# Tuning a nanobody against a bacterial amidohydrolase-related protein

The nanobody covers a patch of helices and loops on a bacterial amidohydrolase-related domain-containing protein, reaching to the end of the target chain shown. This surface mixes aliphatic and aromatic side chains with acidic groups and exposed backbone. Every structure and binding outcome here comes from computation, and none has been measured.

Target sequence: MMWKVCDEFKIPIMVHTGTGIPFSLPAHCIGRAKQFPNVKCIFAHSGMILGAGEVFLAADECSNIYMDTSWTAAHHIEHMVKHYGAKRVMFAGDEASNIPSELAKYNTIDLTEEEWQWCMGRAANEVFRLGLQF

Starting nanobody: QVQLVESGGGLVQAGGSLRLSCAASGITDSINIMGWYRQAPGKERELVAGIFLARGLTYYADSVKGRFTISRDNAKNTVYLQMNSLKPEDTAVYYCAADRGRPFRFDYWGQGTQVTVSS

The predicted pose of the binder on its target:
Amino acid sequence: MMWKVCDEFKIPIMVHTGTGIPFSLPAHCIGRAKQFPNVKCIFAHSGMILGAGEVFLAADECSNIYMDTSWTAAHHIEHMVKHYGAKRVMFAGDEASNIPSELAKYNTIDLTEEEWQWCMGRAANEVFRLGLQF
Amino acid sequence: QVQLVESGGGLVQAGGSLRLSCAASGITDSINIMGWYRQAPGKERELVAGIFLARGLTYYADSVKGRFTISRDNAKNTVYLQMNSLKPEDTAVYYCAADRGRPFRFDYWGQGTQVTVSS
Repeated sequence: MMWKVCDEFKIPIMVHTGTGIPFSLPAHCIGRAKQFPNVKCIFAHSGMILGAGEVFLAADECSNIYMDTSWTAAHHIEHMVKHYGAKRVMFAGDEASNIPSELAKYNTIDLTEEEWQWCMGRAANEVFRLGLQF
Repeated sequence: QVQLVESGGGLVQAGGSLRLSCAASGITDSINIMGWYRQAPGKERELVAGIFLARGLTYYADSVKGRFTISRDNAKNTVYLQMNSLKPEDTAVYYCAADRGRPFRFDYWGQGTQVTVSS
């Protein structure tokens, strides 16, 4: 139901993933993502470290999987960017008190300037169809 | 706990220029983006420009790109909007905005400053 509605209205779907989310495993989305290849699916928190392996499995299988990096370890963010491309990776801050540390993660990993720009804003502009001119 | 204060609005003839300023105060560590929105009478509030404070990446609405320039002075927690080649359709109340770390979701807003462009 939800995936079909998102496909019809051309809006992305966000799936909350990670520790403490008992019925929302990243790999469970593979079938739906393949069934609806035009729907962009965002994994909020990208598995929160422990679930990152399932995020990578889904991202390997489905090119319409995007990764929100809030609560994500810096080395996982770097892997996501270098392996899947910066266009599929999006900065997010989930909790206001965490934002300075979330931003700092992007300054500690080896991203090119173009990769940084994609993760910090350009990917979200395309996924959410914001129409911003960079 | 962020306060935004705009200044620099006014009346100007078409083809003229104005520079808007927005100073941020309070707990600003979590601000990722500051930007400008505008609202003309009877219209929805629309994006004008934004800037990522960390590295100065800028973005613009299509209607102002090439005419307006957003910039920042991080030491003063201030962003500026240089508006050149102004047109009557640029007439609006201009609002400064800041996010709370969710890109393009602006929770903090200034009171607005009026810009009027006469033909």

Residues are numbered sequentially along each chain, without an antibody numbering scheme. Each variant changes the binder and is compared with the running best.

## T58→P

T58 in CDR2 only grazes target Q133 and F134. Proline is predicted to boost binding and is carried forward. It stays just as peripheral, but binder F52 now meets target F134, so its rigid ring may help shape the loop.

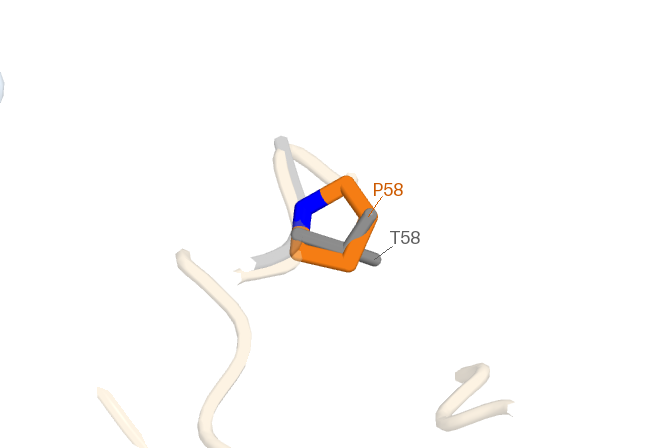
T58→P, with the old side chain gray and the new one orange; target residues, blue in close-ups, are too distant to appear here. Here and below, any dashes link polar atoms that lie close in one sampled model; the text counts only contacts that most of the models share.

## Y59→W

Y59 in CDR2 rests against target L132 and F134. Tryptophan is predicted to diminish binding, so tyrosine stays. Both partners remain, while binder N32 gains target F91 and binder K65 gains target Q133. The contacts do not explain the decline.

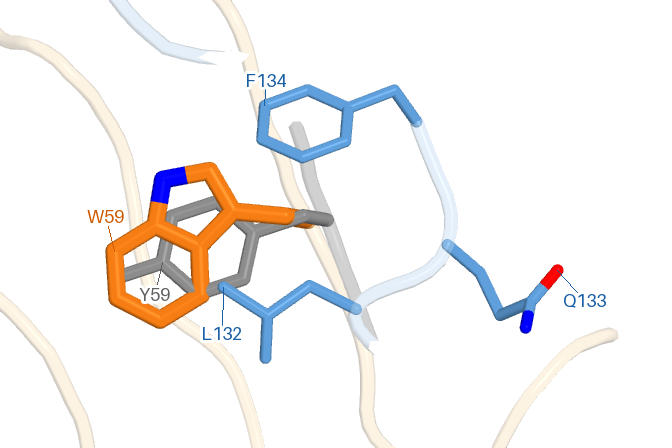
Y59→W beside target L132, Q133 and F134.

## N32→M

N32 in CDR1 lies against target L103. The change to methionine is predicted to be damaging. The side chain shifts to target F91 and I99, while binder P103 loses F91, suggesting that one contact comes at another's expense.

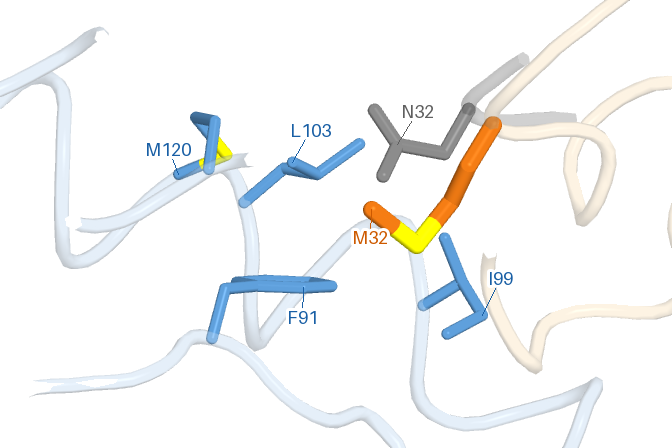
N32→M with target F91, I99, L103 and M120.

## R100→L

In CDR3, R100 leans on target A96. Leucine is predicted to be advantageous and joins the running best. It touches the same alanine, whose methyl group probably suits a compact hydrocarbon better than a long, charged side chain.

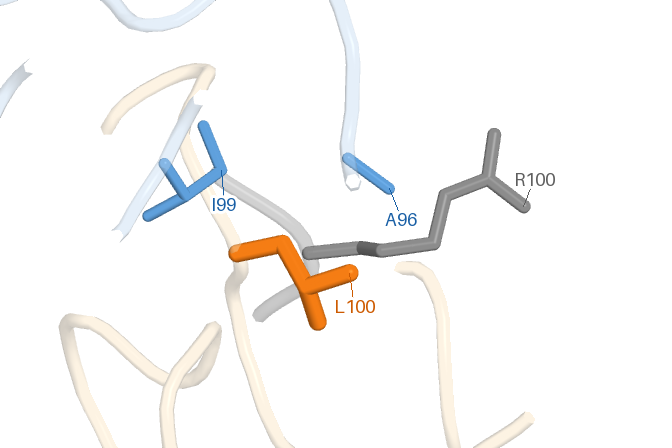
R100→L near target A96 and I99.

## N32→M

Methionine is tried again, now that binder N32 only brushes target F91, L103 and M120. Once more it is predicted to diminish binding. M32 reaches target F91 and M120, but binder P103 again loses F91, and binder A54 loses target W116. The long side chain may unsettle neighboring loops.

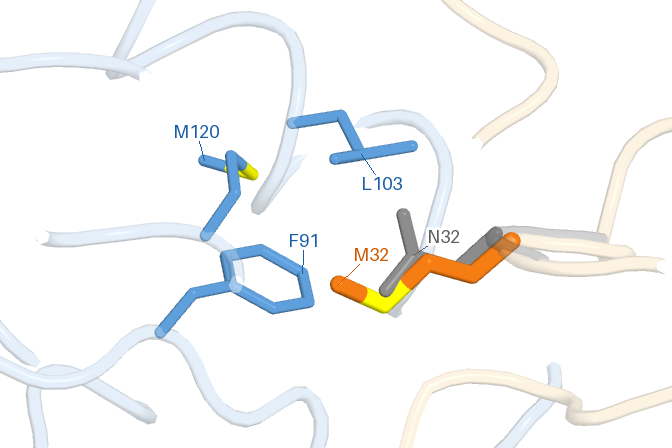
N32→M among target F91, L103 and M120.

## R55→V

R55 in CDR2 hydrogen-bonds to target N107, forms a salt bridge with target E113 and lies against target W116. Valine is predicted to be severely damaging, and no reliable binding pose emerges. A short, nonpolar side chain presumably cannot replace either polar interaction.

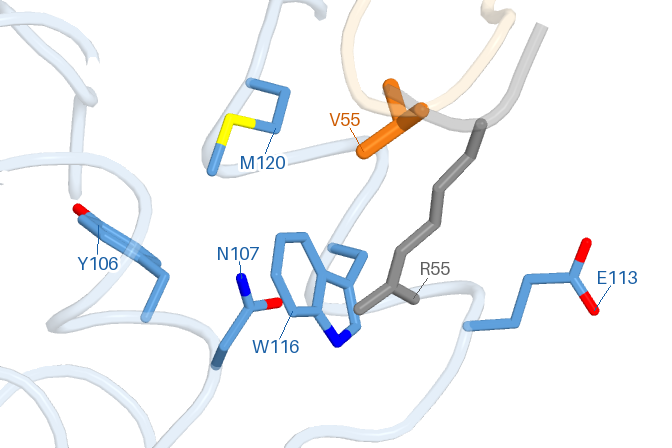
R55→V with target Y106, N107, E113, W116 and M120.

## D29→W

D29 in CDR1 makes glancing contact with target P100. Placing tryptophan here is predicted to diminish binding. The large ring hardly engages that proline either, so it may leave hydrophobic surface exposed where aspartate was comfortably solvated.

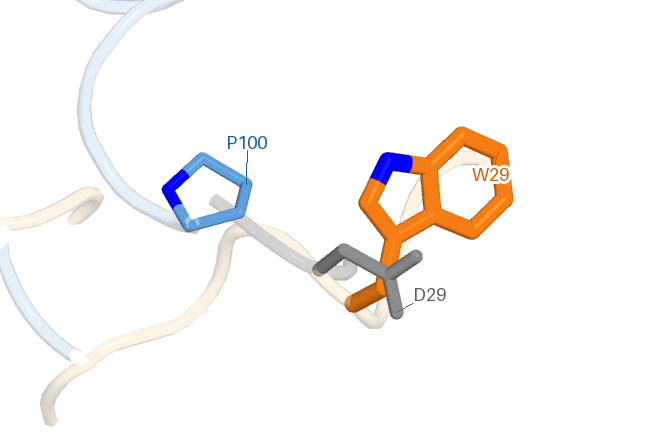
D29→W near target P100.

## D29→I

The same aspartate, at the edge of target P100, becomes isoleucine. This is also predicted to be damaging. I29 does settle against P100, and binder L47 gains target L132, but binder D62 loses its hydrogen bond and packing with target Q133. The added nonpolar contact apparently fails to compensate.

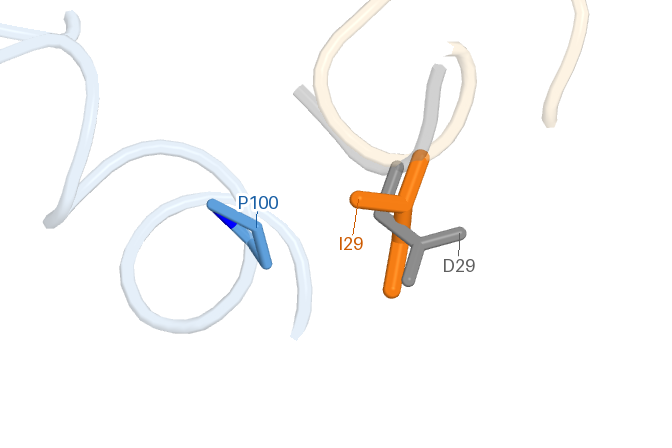
D29→I beside target P100.

## F52→M

F52 in CDR2 covers target M120, G121 and F134. Methionine is predicted to diminish binding sharply, leaving the nanobody's placement uncertain. A flat, rigid ring probably supports this patch in a way that a flexible chain cannot.

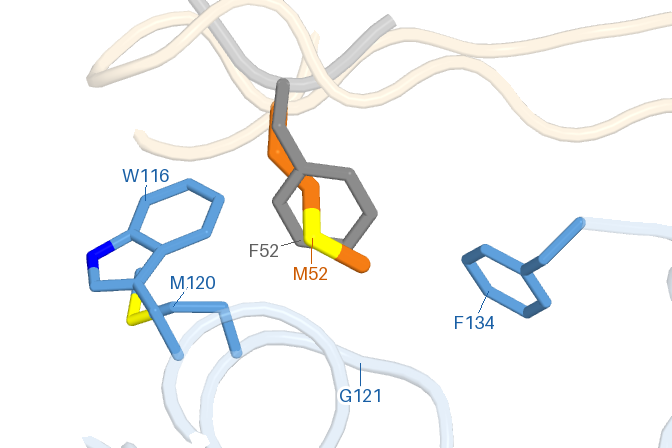
F52→M with target W116, M120, G121 and F134.

## N32→L

Binder N32, still skimming target F91, L103 and M120, becomes leucine. The change is predicted to boost binding and is kept. L32 nestles against target F91 and I99, while binder S30, L47 and A54 gain packing with target A96, L132 and L103, respectively. Methionine also reached F91 and I99 in one variant, so shape is the likely difference: the shorter, branched leucine lets binder P103 keep its hold on F91.

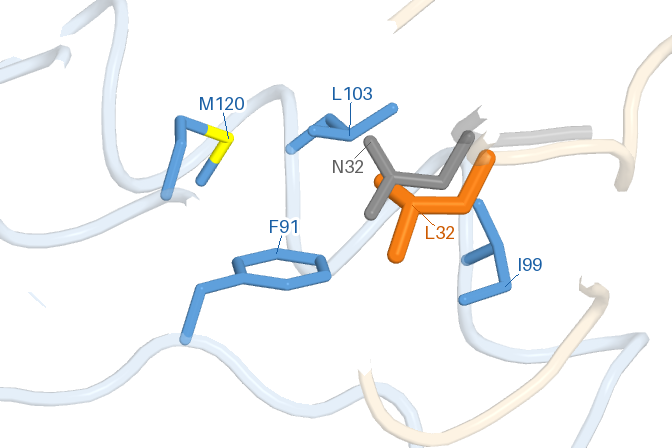
N32→L among target F91, I99, L103 and M120.

## Y59→V

Valine replaces binder Y59, which sits against target L132 and F134. It is predicted to be tolerated, with binding about level, and the running best keeps tyrosine. V59 retains both partners, although binder F52 loses target F134 and binder R102 loses a salt bridge to target D94. An aromatic ring seems dispensable here.

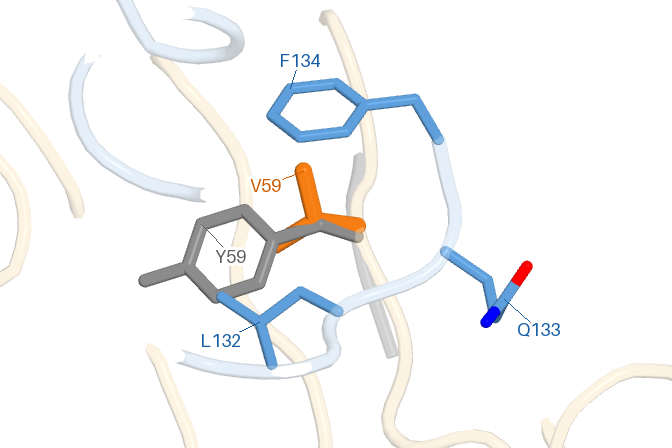
Y59→V beside target L132, Q133 and F134.

## R55→T

Threonine replaces binder R55, the partner of target N107, E113 and W116. The variant is predicted to diminish binding greatly and has no dependable pose. Since valine fares similarly, a hydroxyl appears to be no substitute for arginine's reach and positive charge.

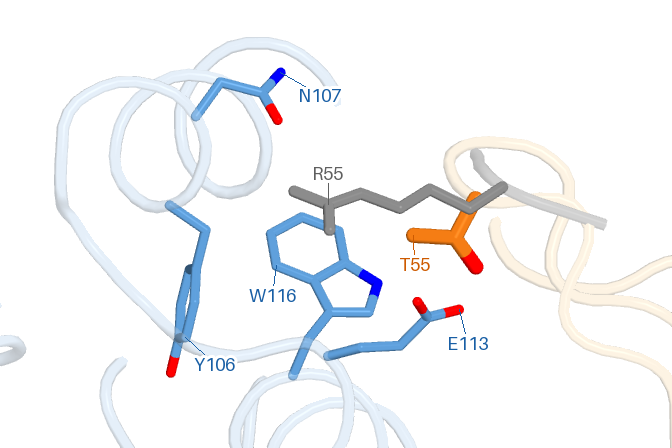
R55→T with target Y106, N107, E113 and W116.

## P58→W

Binder P58, only lightly touching target Q133 and F134, becomes tryptophan. This is predicted to be highly damaging. W58 remains peripheral, and the backbone of binder G56 gains a hydrogen bond to target Q117. However, binder R55 loses its hydrogen bond to target N107, and binder F52 and L57 lose target F134 and W116, respectively. Position 58 probably acts through the conformation of CDR2.

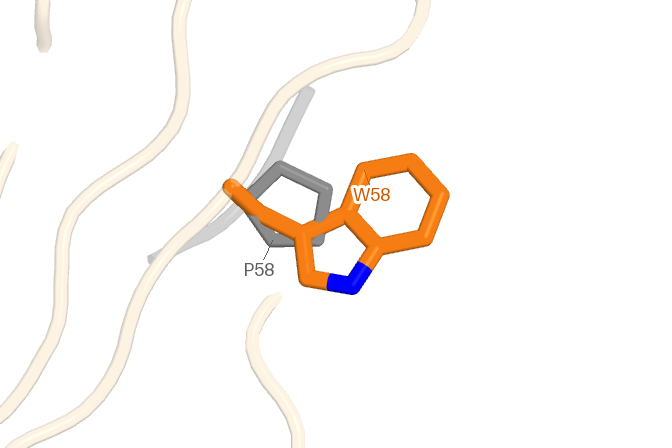
P58→W, with no target residue near enough to draw.

## F104→Y

F104 in CDR3 sits among target G121, A124, L130 and L132. Tyrosine is predicted to diminish binding steeply. It holds no stable target contact, and the disruption spreads: binder G101 loses its backbone hydrogen bond to target G93, while binder R102 loses its salt bridge to target D68 and its contact with target A92. This nonpolar site likely offers the hydroxyl neither room nor a partner.

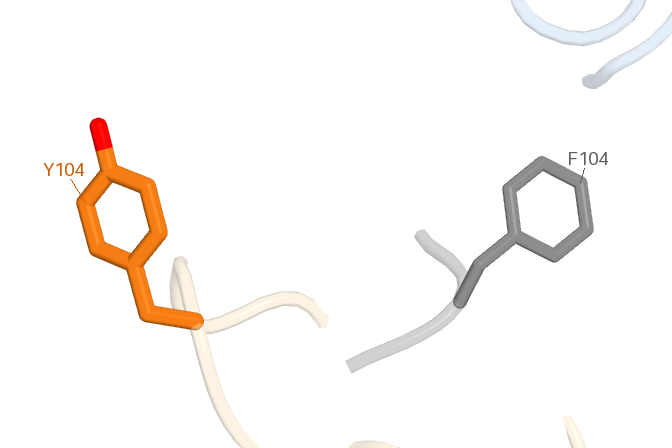
F104→Y, with the old binder superimposed on the new pose and no target residue close enough to draw.

## Y59→W

Tryptophan is tried again at binder Y59, still against target L132 and F134. This time it is predicted to be severely damaging. Those contacts survive, but binder A54 loses target L103, and binder K65 loses both target Q133 and its hydrogen bond to the target F134 backbone. With valine tolerated and tryptophan twice disfavored, excess bulk is a plausible cause.

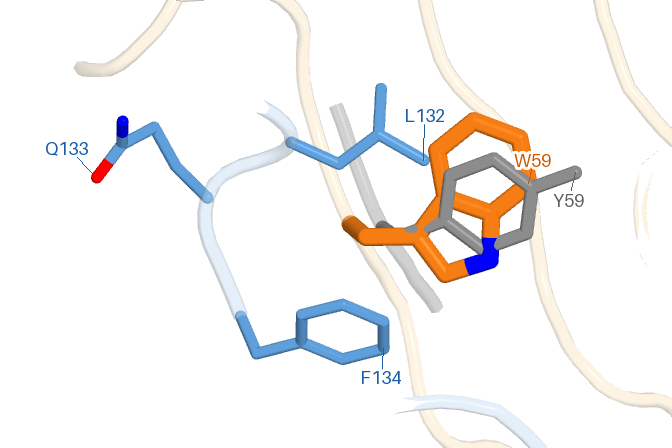
Y59→W with target L132, Q133 and F134.

## L57→P

L57 in CDR2 contacts target W116, Q117 and F134. Proline here is predicted to diminish binding drastically, and the complex cannot be modelled with confidence. It removes both leucine's reach and a backbone NH, so lost packing and loop distortion may each contribute.

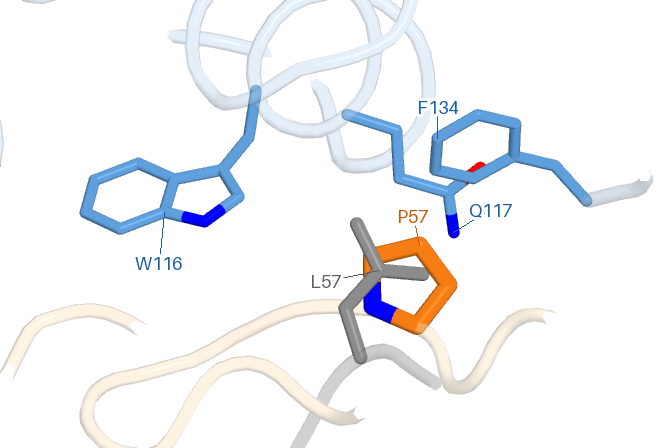
L57→P near target W116, Q117 and F134.

## G101→A

G101 in CDR3 shares a backbone hydrogen bond with target G93. Alanine is predicted to be tolerated but brings no clear gain, so glycine stays. The bond persists, suggesting that the loop can accommodate a methyl group.

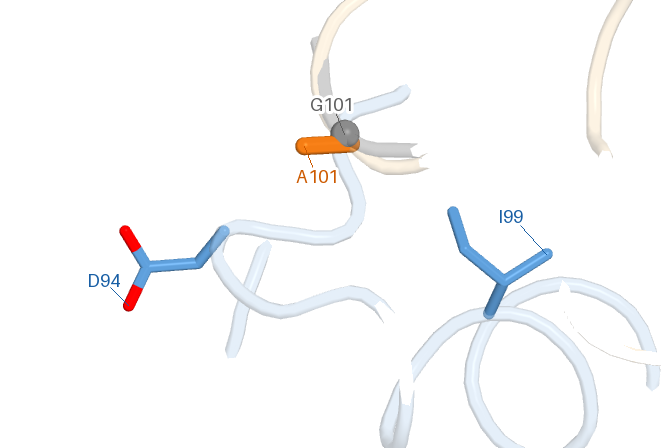
G101→A near target D94 and I99.

## The design with N32→L, T58→P and R100→L

The overall best carries these changes and is predicted to bind far better than the start, though its modelled interface is only moderately confident.

Final nanobody: QVQLVESGGGLVQAGGSLRLSCAASGITDSILIMGWYRQAPGKERELVAGIFLARGLPYYADSVKGRFTISRDNAKNTVYLQMNSLKPEDTAVYYCAADLGRPFRFDYWGQGTQVTVSS

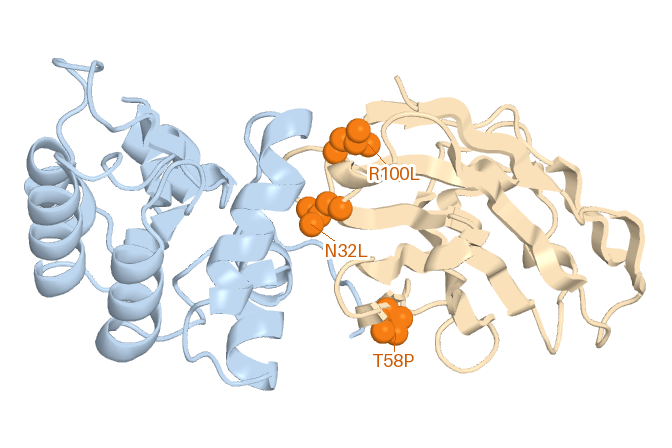
The final complex, with the target pale blue, the binder pale orange and the changed side chains as orange spheres.

## What this target wants from a binder

The predictions favor an interface carried by CDR2 and CDR3. In CDR2, that means long, positive R55 reaching target N107 and E113, aromatic F52 over target M120 and G121, and aliphatic L57 against target W116 and F134. In CDR3, it means an unsubstituted phenyl ring at 104 and a small residue at 101 that preserves the backbone bond to target G93.

Around this core, they favor leucine at binder 32 against target F91 and I99, leucine at binder 100 against target A96, and proline at binder 58, probably for loop shape. Binder 59 accepts tyrosine or valine.

On the binder, the predictions argue against short side chains at 55, methionine at 32 or 52, proline at 57, tyrosine at 104, tryptophan at 58 or 59, and large hydrophobic replacements for D29. A new contact is worth judging by what the neighboring loops give up to make it.